# Minibinder design against a bacterial flavodoxin-like domain

The starting design is a 68-residue helical minibinder set against a bacterial flavodoxin-like domain-containing protein. All structures and binding outcomes here are computed, and none has been measured.

Target sequence: MDRKTFMISLCSAMALGCLRAQSAPSAPAKKALIVYFSWSGNTRGIAKKIKSITGADIAELELEKPYSRNYNTCLDEALSDQKKRARPKLKNSFENLGDYGSILLGYPNWWASIPMPIATFLESYDFKGKAIIPFCSHGGGRLGQSVSAIAKLCPGSPIKTPLSVHYSGGRSLAKDLDEWLTKNGLK

Starting binder sequence: MDFTEFAEKVYEAAEDGSEEFEELVKEFKEEFEIDADDETLIEIFKKYAKTGTPEELLKELQRRFYDF

Computed backbone of the complex, before any changes:
Amino acid sequence: MDRKTFMISLCSAMALGCLRAQSAPSAPAKKALIVYFSWSGNTRGIAKKIKSITGADIAELELEKPYSRNYNTCLDEALSDQKKRARPKLKNSFENLGDYGSILLGYPNWWASIPMPIATFLESYDFKGKAIIPFCSHGGGRLGQSVSAIAKLCPGSPIKTPLSVHYSGGRSLAKDLDEWLTKNGLK
Amino acid sequence: MDFTEFAEKVYEAAEDGSEEFEELVKEFKEEFEIDADDETLIEIFKKYAKTGTPEELLKELQRRFYDF
């Protein structure tokens, strides 16, 4: 659709049905927002590196009731939440998500999928039309079923190329992030 | 099939000495994209089926392959 013709001729636009549609005027490019959950700190480190590369806004999901700081207890809590399909309550409130066209969504791979705080976030807001760009820290299970879980929770959102990062990403992290962000049009 | 259901199915196949056990390990590995060779996963399942429990197996898989 031709944006110039459409905008100018509102009261007579229908009479000009032979016009090829103009592109709408480009809206200002919407920003990216980094949203992540982290327990051990590996995902947090990756998210901060993405921020330093892109300048994107960044937010860590904070639970009203945090998981135990004891690893074995957290393991059990996380599995129980997953089996129950729990939606742990977040302290965060995101009142300006309309400003963002892309969500860089970060999480550790918990029990082969997303942690339930991520599920709470994805169910709490309307992501239709926003790109979801996953990044996941793992110990060898890569993405698992996490991307399909995100897709089920965000059916109107394009899911762009995900990144899996072995723990904190090591010496190659900056290069891997640069390539991944370029591929996804974020730098 | 979710992670715990599939892992328990493979564990039961190891316990039973099922002819399908090694193929189930391959299917499990592919479904969850596990970065390990088949022999490593086979030995983990066999070990816990012989001397452990399904819950202990699940925790080992989580510790080895996933981050927290």

The binder's fourth helix lies against target Y71, L75 and W111, and its C-terminal residues, F65 to F68, reach among the target loops around S40, N109 and G140. Near the N-terminus, binder F3 and T4 rest on target W111, A112 and K83, while the second helix meets target Q145. Each variant mutates the current lead, which at first is this design.

Variant 1. With Y66->I, the binder likely ranks far below the current lead. Binder Y66 sits in the C-terminal loop against target N109, A112 and G141, whereas the isoleucine version has no reliable placement on the target. A short, branched side chain probably cannot stand in for the flat ring.

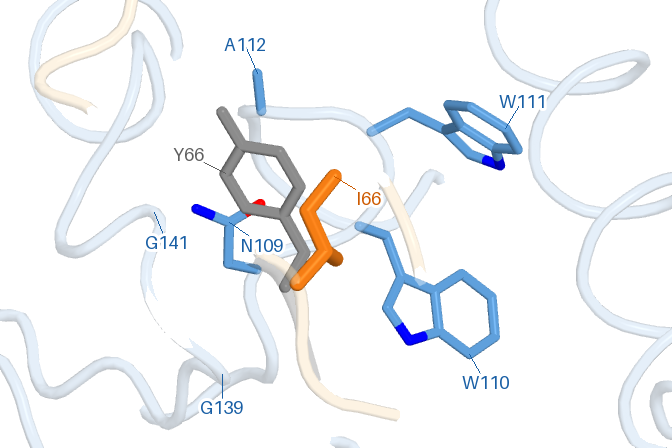
Y66->I beside target N109, A112 and G141, with the old side chain gray, the new one orange and target residues blue. These views use one predicted model apiece and draw its polar contacts as dashes; a bond that most other predictions lack is treated as absent in the text.

Variant 2. With D2->T and D67->S in place, the binder is predicted to underperform the current lead. Binder position 2 only grazes target Q145 either way. S67 keeps aspartate's hydrogen bonds to target N42 and S137 but no longer packs against N42, P108 or S137. The looser fit and lost charge are plausible causes, though the mutations are not tested separately.

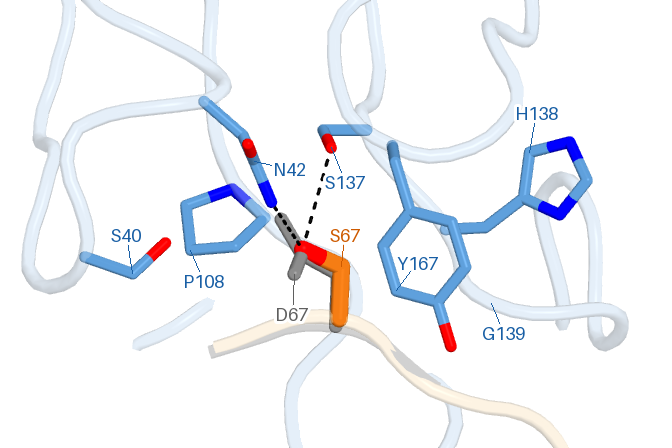
D67->S among target N42, P108, S137, H138 and Y167.

Variant 3. In terms of predicted binding, K50->E with D67->A is a step backward. Binder K50, in the third helix, has no lasting contact with the target, while D67 hydrogen-bonds to target N42 and S137. The variant has no dependable pose. Alanine's inability to form those side-chain bonds is the likelier explanation.

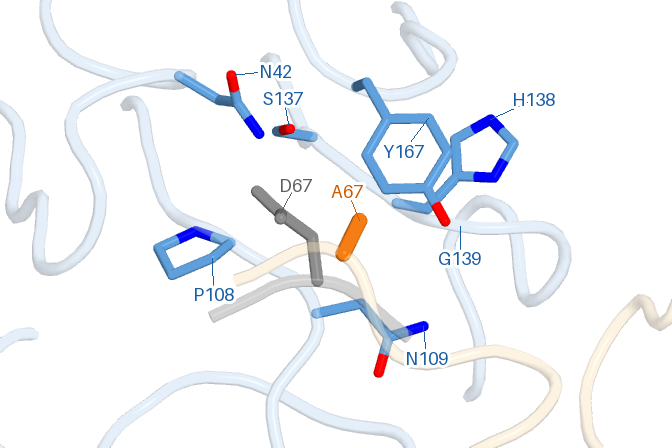
D67->A near target N42, S137 and H138.

Variant 4. If E33->R is made, binding is likely to be much poorer. Binder E33, in the loop after the second helix, brushes the target stretch from G140 to G144, and with arginine the model finds no convincing pose. Losing an acidic group near target R142 may matter, but such light contacts do not settle the cause.

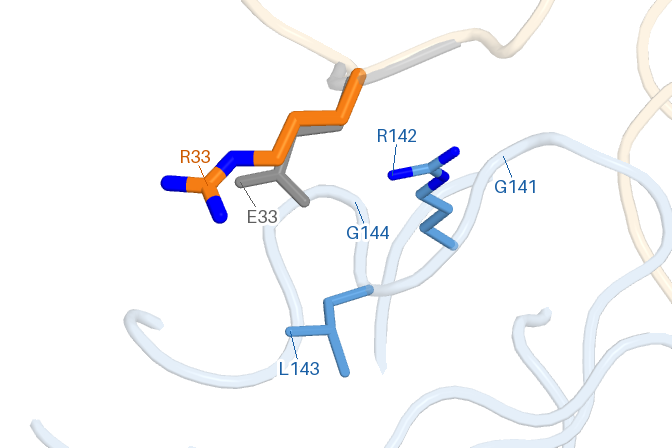
E33->R next to target G141, R142, L143 and G144.

Variant 5. In the F68->L variant, the modelled interaction is strengthened, and this becomes the current lead. The binder's last residue occupies a hydrophobic pocket of target W39, Y71, C74, L75 and W110. Leucine keeps these contacts, gives up phenylalanine's reach to target A78 and adds a backbone hydrogen bond to W110. Binder D67 also gains hydrogen bonds to target S40 and W110, suggesting that the smaller side chain lets the tail seat better.

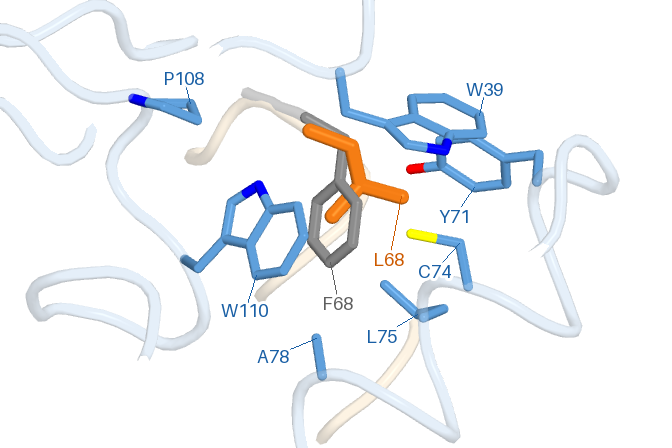
F68->L among target W39, Y71, C74, L75, A78 and W110.

Variant 6. With F3->M and F32->Y, the binder likely ranks far below the current lead. Binder F3 in the first helix packs against target W111 and A112, and F32 in the second against A112 and Q145. The variant cannot be placed with confidence. A flexible methionine or an added hydroxyl could disturb this shared patch, and neither can be blamed alone.

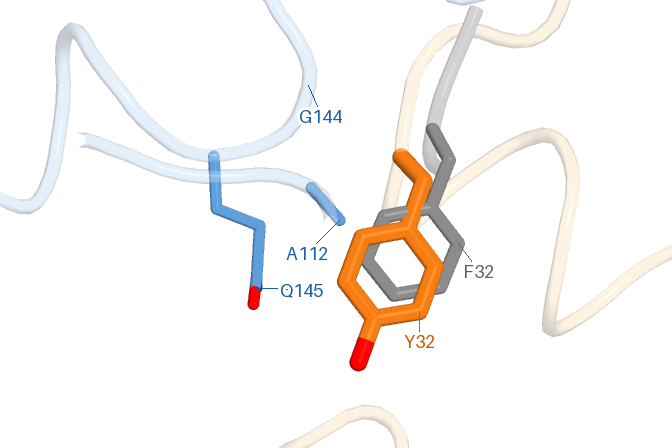
F32->Y near target A112, G144 and Q145.

Variant 7. With L68->G in place, the binder is expected to underperform the current lead badly. Leucine fills the pocket between target W39, Y71 and W110, and no trustworthy pose remains without it. Glycine presumably leaves the pocket empty and makes the tail more mobile.

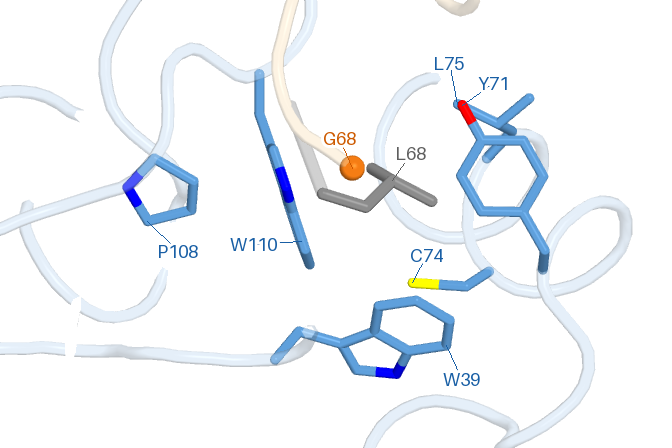
L68->G amid target W39, Y71, L75 and W110.

Variant 8. For predicted binding, D67->E is a step backward from the current lead. Glutamate keeps the charge and the hydrogen bonds to target S40, N42 and S137, but loses the packing against N42 and P108 and the backbone bond to W110. This polar site seems to select for length as well as chemistry.

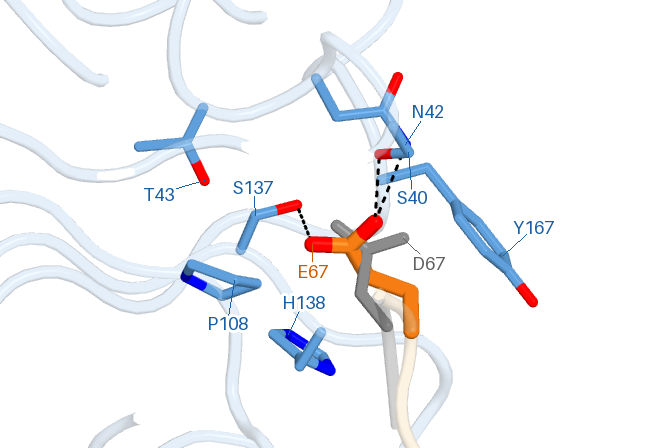
D67->E among target S40, N42, P108, S137 and H138.

Variant 9. If P54->L is made, binding is likely to be better, and the mutation is carried forward. Neither residue at this position in the binder's fourth helix makes sustained contact with the target. Elsewhere, binder T4 gains a hydrogen bond to target K83. Replacing proline may alter how the binder's helices pack, but contacts at position 54 do not explain the gain.

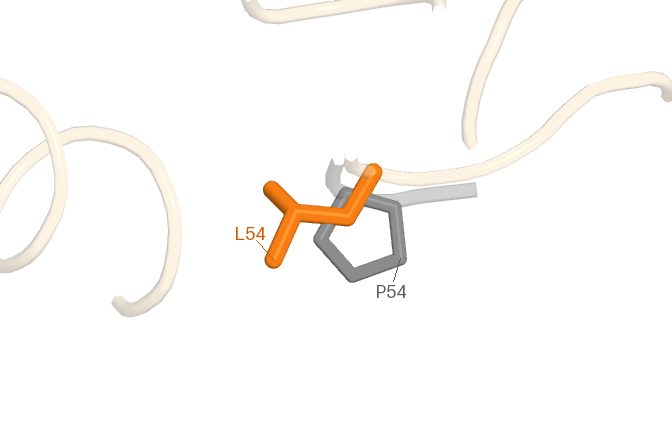
P54->L, with no target residue near enough to be drawn.

Variant 10. In the E33->V variant, the modelled interaction is greatly weakened. In the current lead, binder E33 hydrogen-bonds to the backbone of target L143. Valine cannot do so and only skims target G140 to R142, while binder D67 loses its bond to target S40. Since arginine also fares poorly, this loop may prefer an acidic residue.

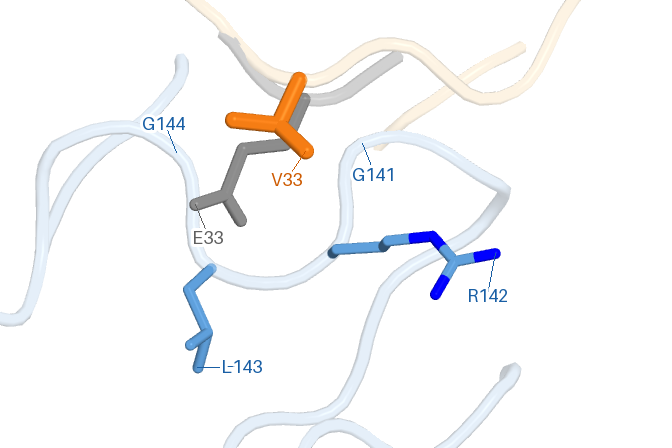
E33->V beside target G141, R142 and L143.

Variant 11. With F65->Y, the binder likely ranks above the current lead and replaces it. At the end of the binder's fourth helix, both residues pack against target G140 and form backbone hydrogen bonds with G139, G140 and G141. The hydroxyl finds no new partner. Binder D67 loses contact with target Y167, and L68 its backbone bonds to target S40 and W110, so the contacts leave the improvement unexplained.

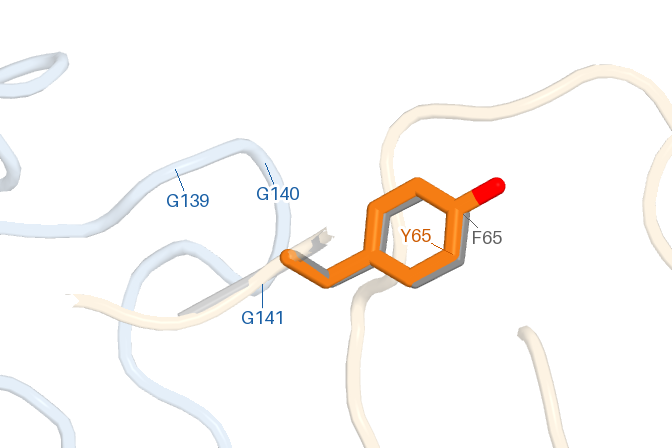
F65->Y along target G139, G140 and G141.

Variant 12. With D2->N and Y66->W in place, the binder is predicted to fall far short of the current lead. Binder D2 now forms a salt bridge with target K83, which neutral asparagine loses. W66 keeps tyrosine's packing and adds a hydrogen bond to target N109, but neighbouring D67 loses its bond to target S40. The lost charge, the bulkier ring or both could be responsible.

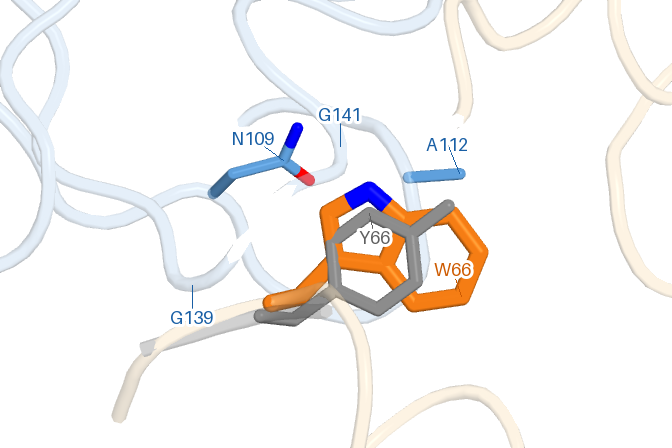
Y66->W beside target N109, A112 and G141.

Variant 13. In terms of predicted binding, T4->I with K50->E is an improvement, and both enter the current lead. Isoleucine gives up threonine's hydrogen bond to target K83 and its contact with L79, packing instead against Q82, K83 and W111. Binder L58 gains contact with target L79 and a backbone bond to W111, and D2 pairs with target R85, while E33 and D35 lose contacts around target R142. Position 50 stays off the interface, so hydrophobic packing at position 4 is the more apparent cause, though it is not isolated.

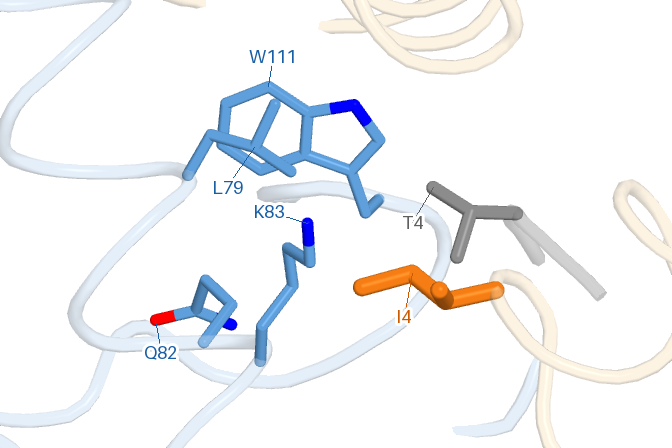
T4->I near target L79, Q82, K83 and W111.

Variant 14. If I4->L is made, binding is likely to be comparable, and the current lead stays. Leucine meets the same target residues, Q82, K83 and W111, and binder Y66 picks up contact with W111. The site appears to accept either aliphatic shape.

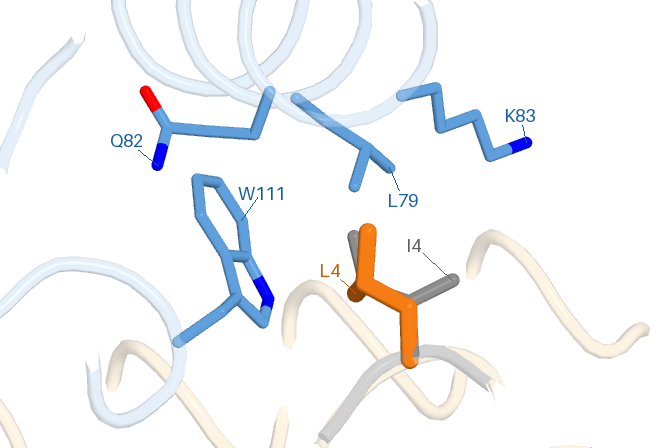
I4->L against target Q82, K83 and W111.

Variant 15. In the E31->D variant, the modelled interaction is preserved, and the mutation is not adopted. Binder E31 in the second helix hydrogen-bonds to target Q145, which the shorter aspartate no longer holds. That bond may contribute little, or a new backbone bond from binder L68 to target Y71 may offset its loss.

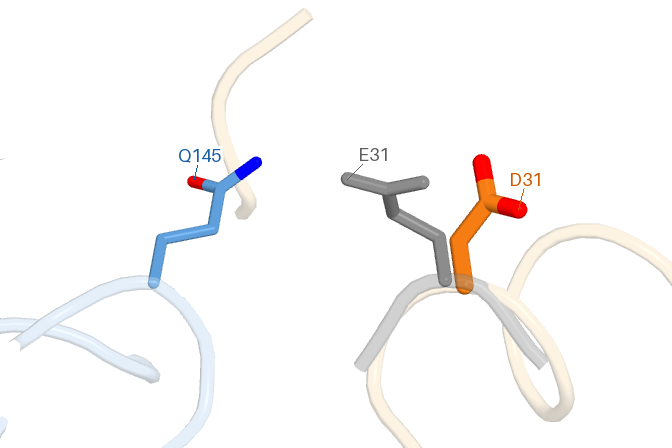
E31->D near target Q145.

Variant 16. With Y66->D, the binder likely ranks far below the current lead. Tyrosine's packing against target N109, A112 and G141 gives way to an uncertain pose. A small, charged side chain probably cannot cover this surface, and no replacement tried here has matched tyrosine.

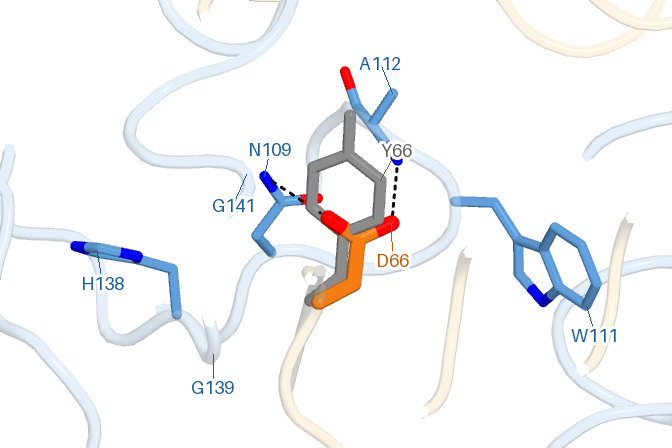
Y66->D near target N109, W111, A112 and G141.

Variant 17. With F3->I in place, the binder is expected to match the current lead, which is retained. Isoleucine packs against target W111 and A112 as phenylalanine does, so an aromatic ring seems unnecessary. This tolerance hints that F32->Y caused the drop in variant 6, although methionine alone remains untested.

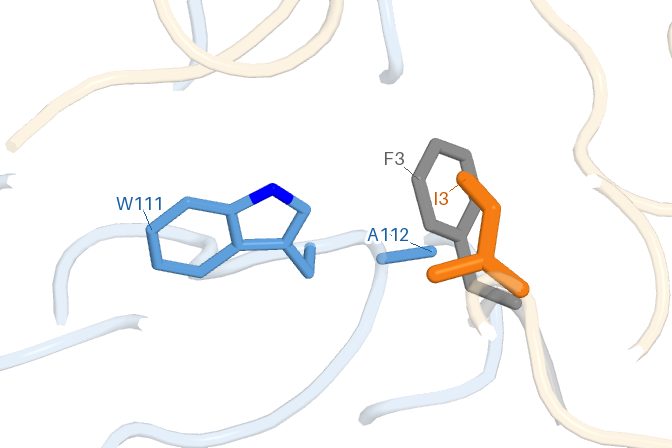
F3->I against target W111 and A112.

Variant 18. For predicted binding, D67->F is a large step backward. Aspartate hydrogen-bonds to target S40, N42 and S137. Phenylalanine leaves that site for target Y71, C74, L75, A78, W110 and W111, largely the pocket that binder L68 uses in the current lead. Binder D2 and L58 also lose contacts. The new hydrophobic packing apparently cannot make up for the abandoned polar network.

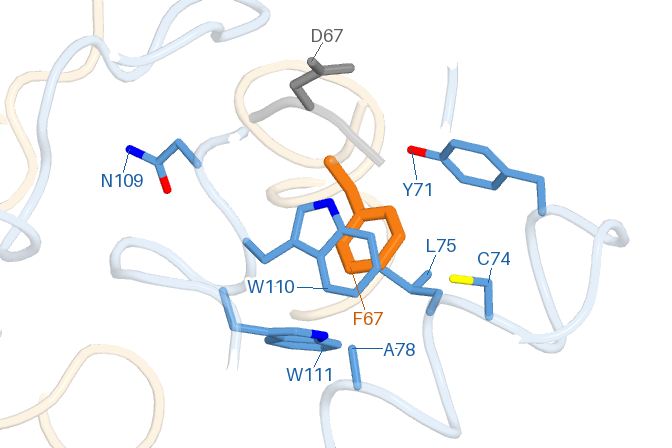
D67->F among target Y71, C74, L75, A78, W110 and W111.

The best design overall is variant 13, carrying T4->I, K50->E, P54->L, F65->Y and F68->L. Its interface is modelled with confidence, and it is predicted to bind far better than the start.

Final binder sequence: MDFIEFAEKVYEAAEDGSEEFEELVKEFKEEFEIDADDETLIEIFKKYAETGTLEELLKELQRRYYDL

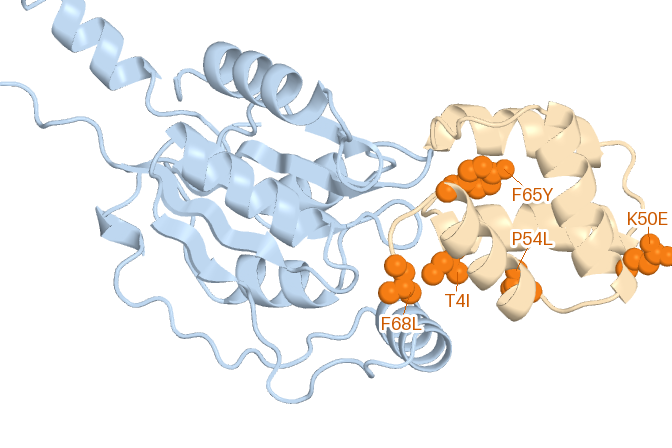
The final complex, with the target pale blue, the binder pale orange and side chains that differ from the start shown as orange spheres.

Against this target, the predictions favor an interface carried by binder positions 65 to 68. Position 65 pairs its backbone with target G139 to G141 and does better as tyrosine than as phenylalanine. Position 66 suits tyrosine against target N109 and A112, position 67 a short aspartate bonded to target S40, N42 and S137, and position 68 a leucine in the pocket by target W39 and W110. Hydrophobic side chains at binder positions 3 and 4 cover target W111, with some freedom of shape. Away from the interface, leucine is preferred to proline at binder position 54.

The predictions argue against replacing binder Y66 or E33, changing the length or polarity of D67, or stripping the side chain from position 68, and they suggest caution with F32. Added contacts alone are a poor guide, since variants that gain them can still be predicted to bind less well.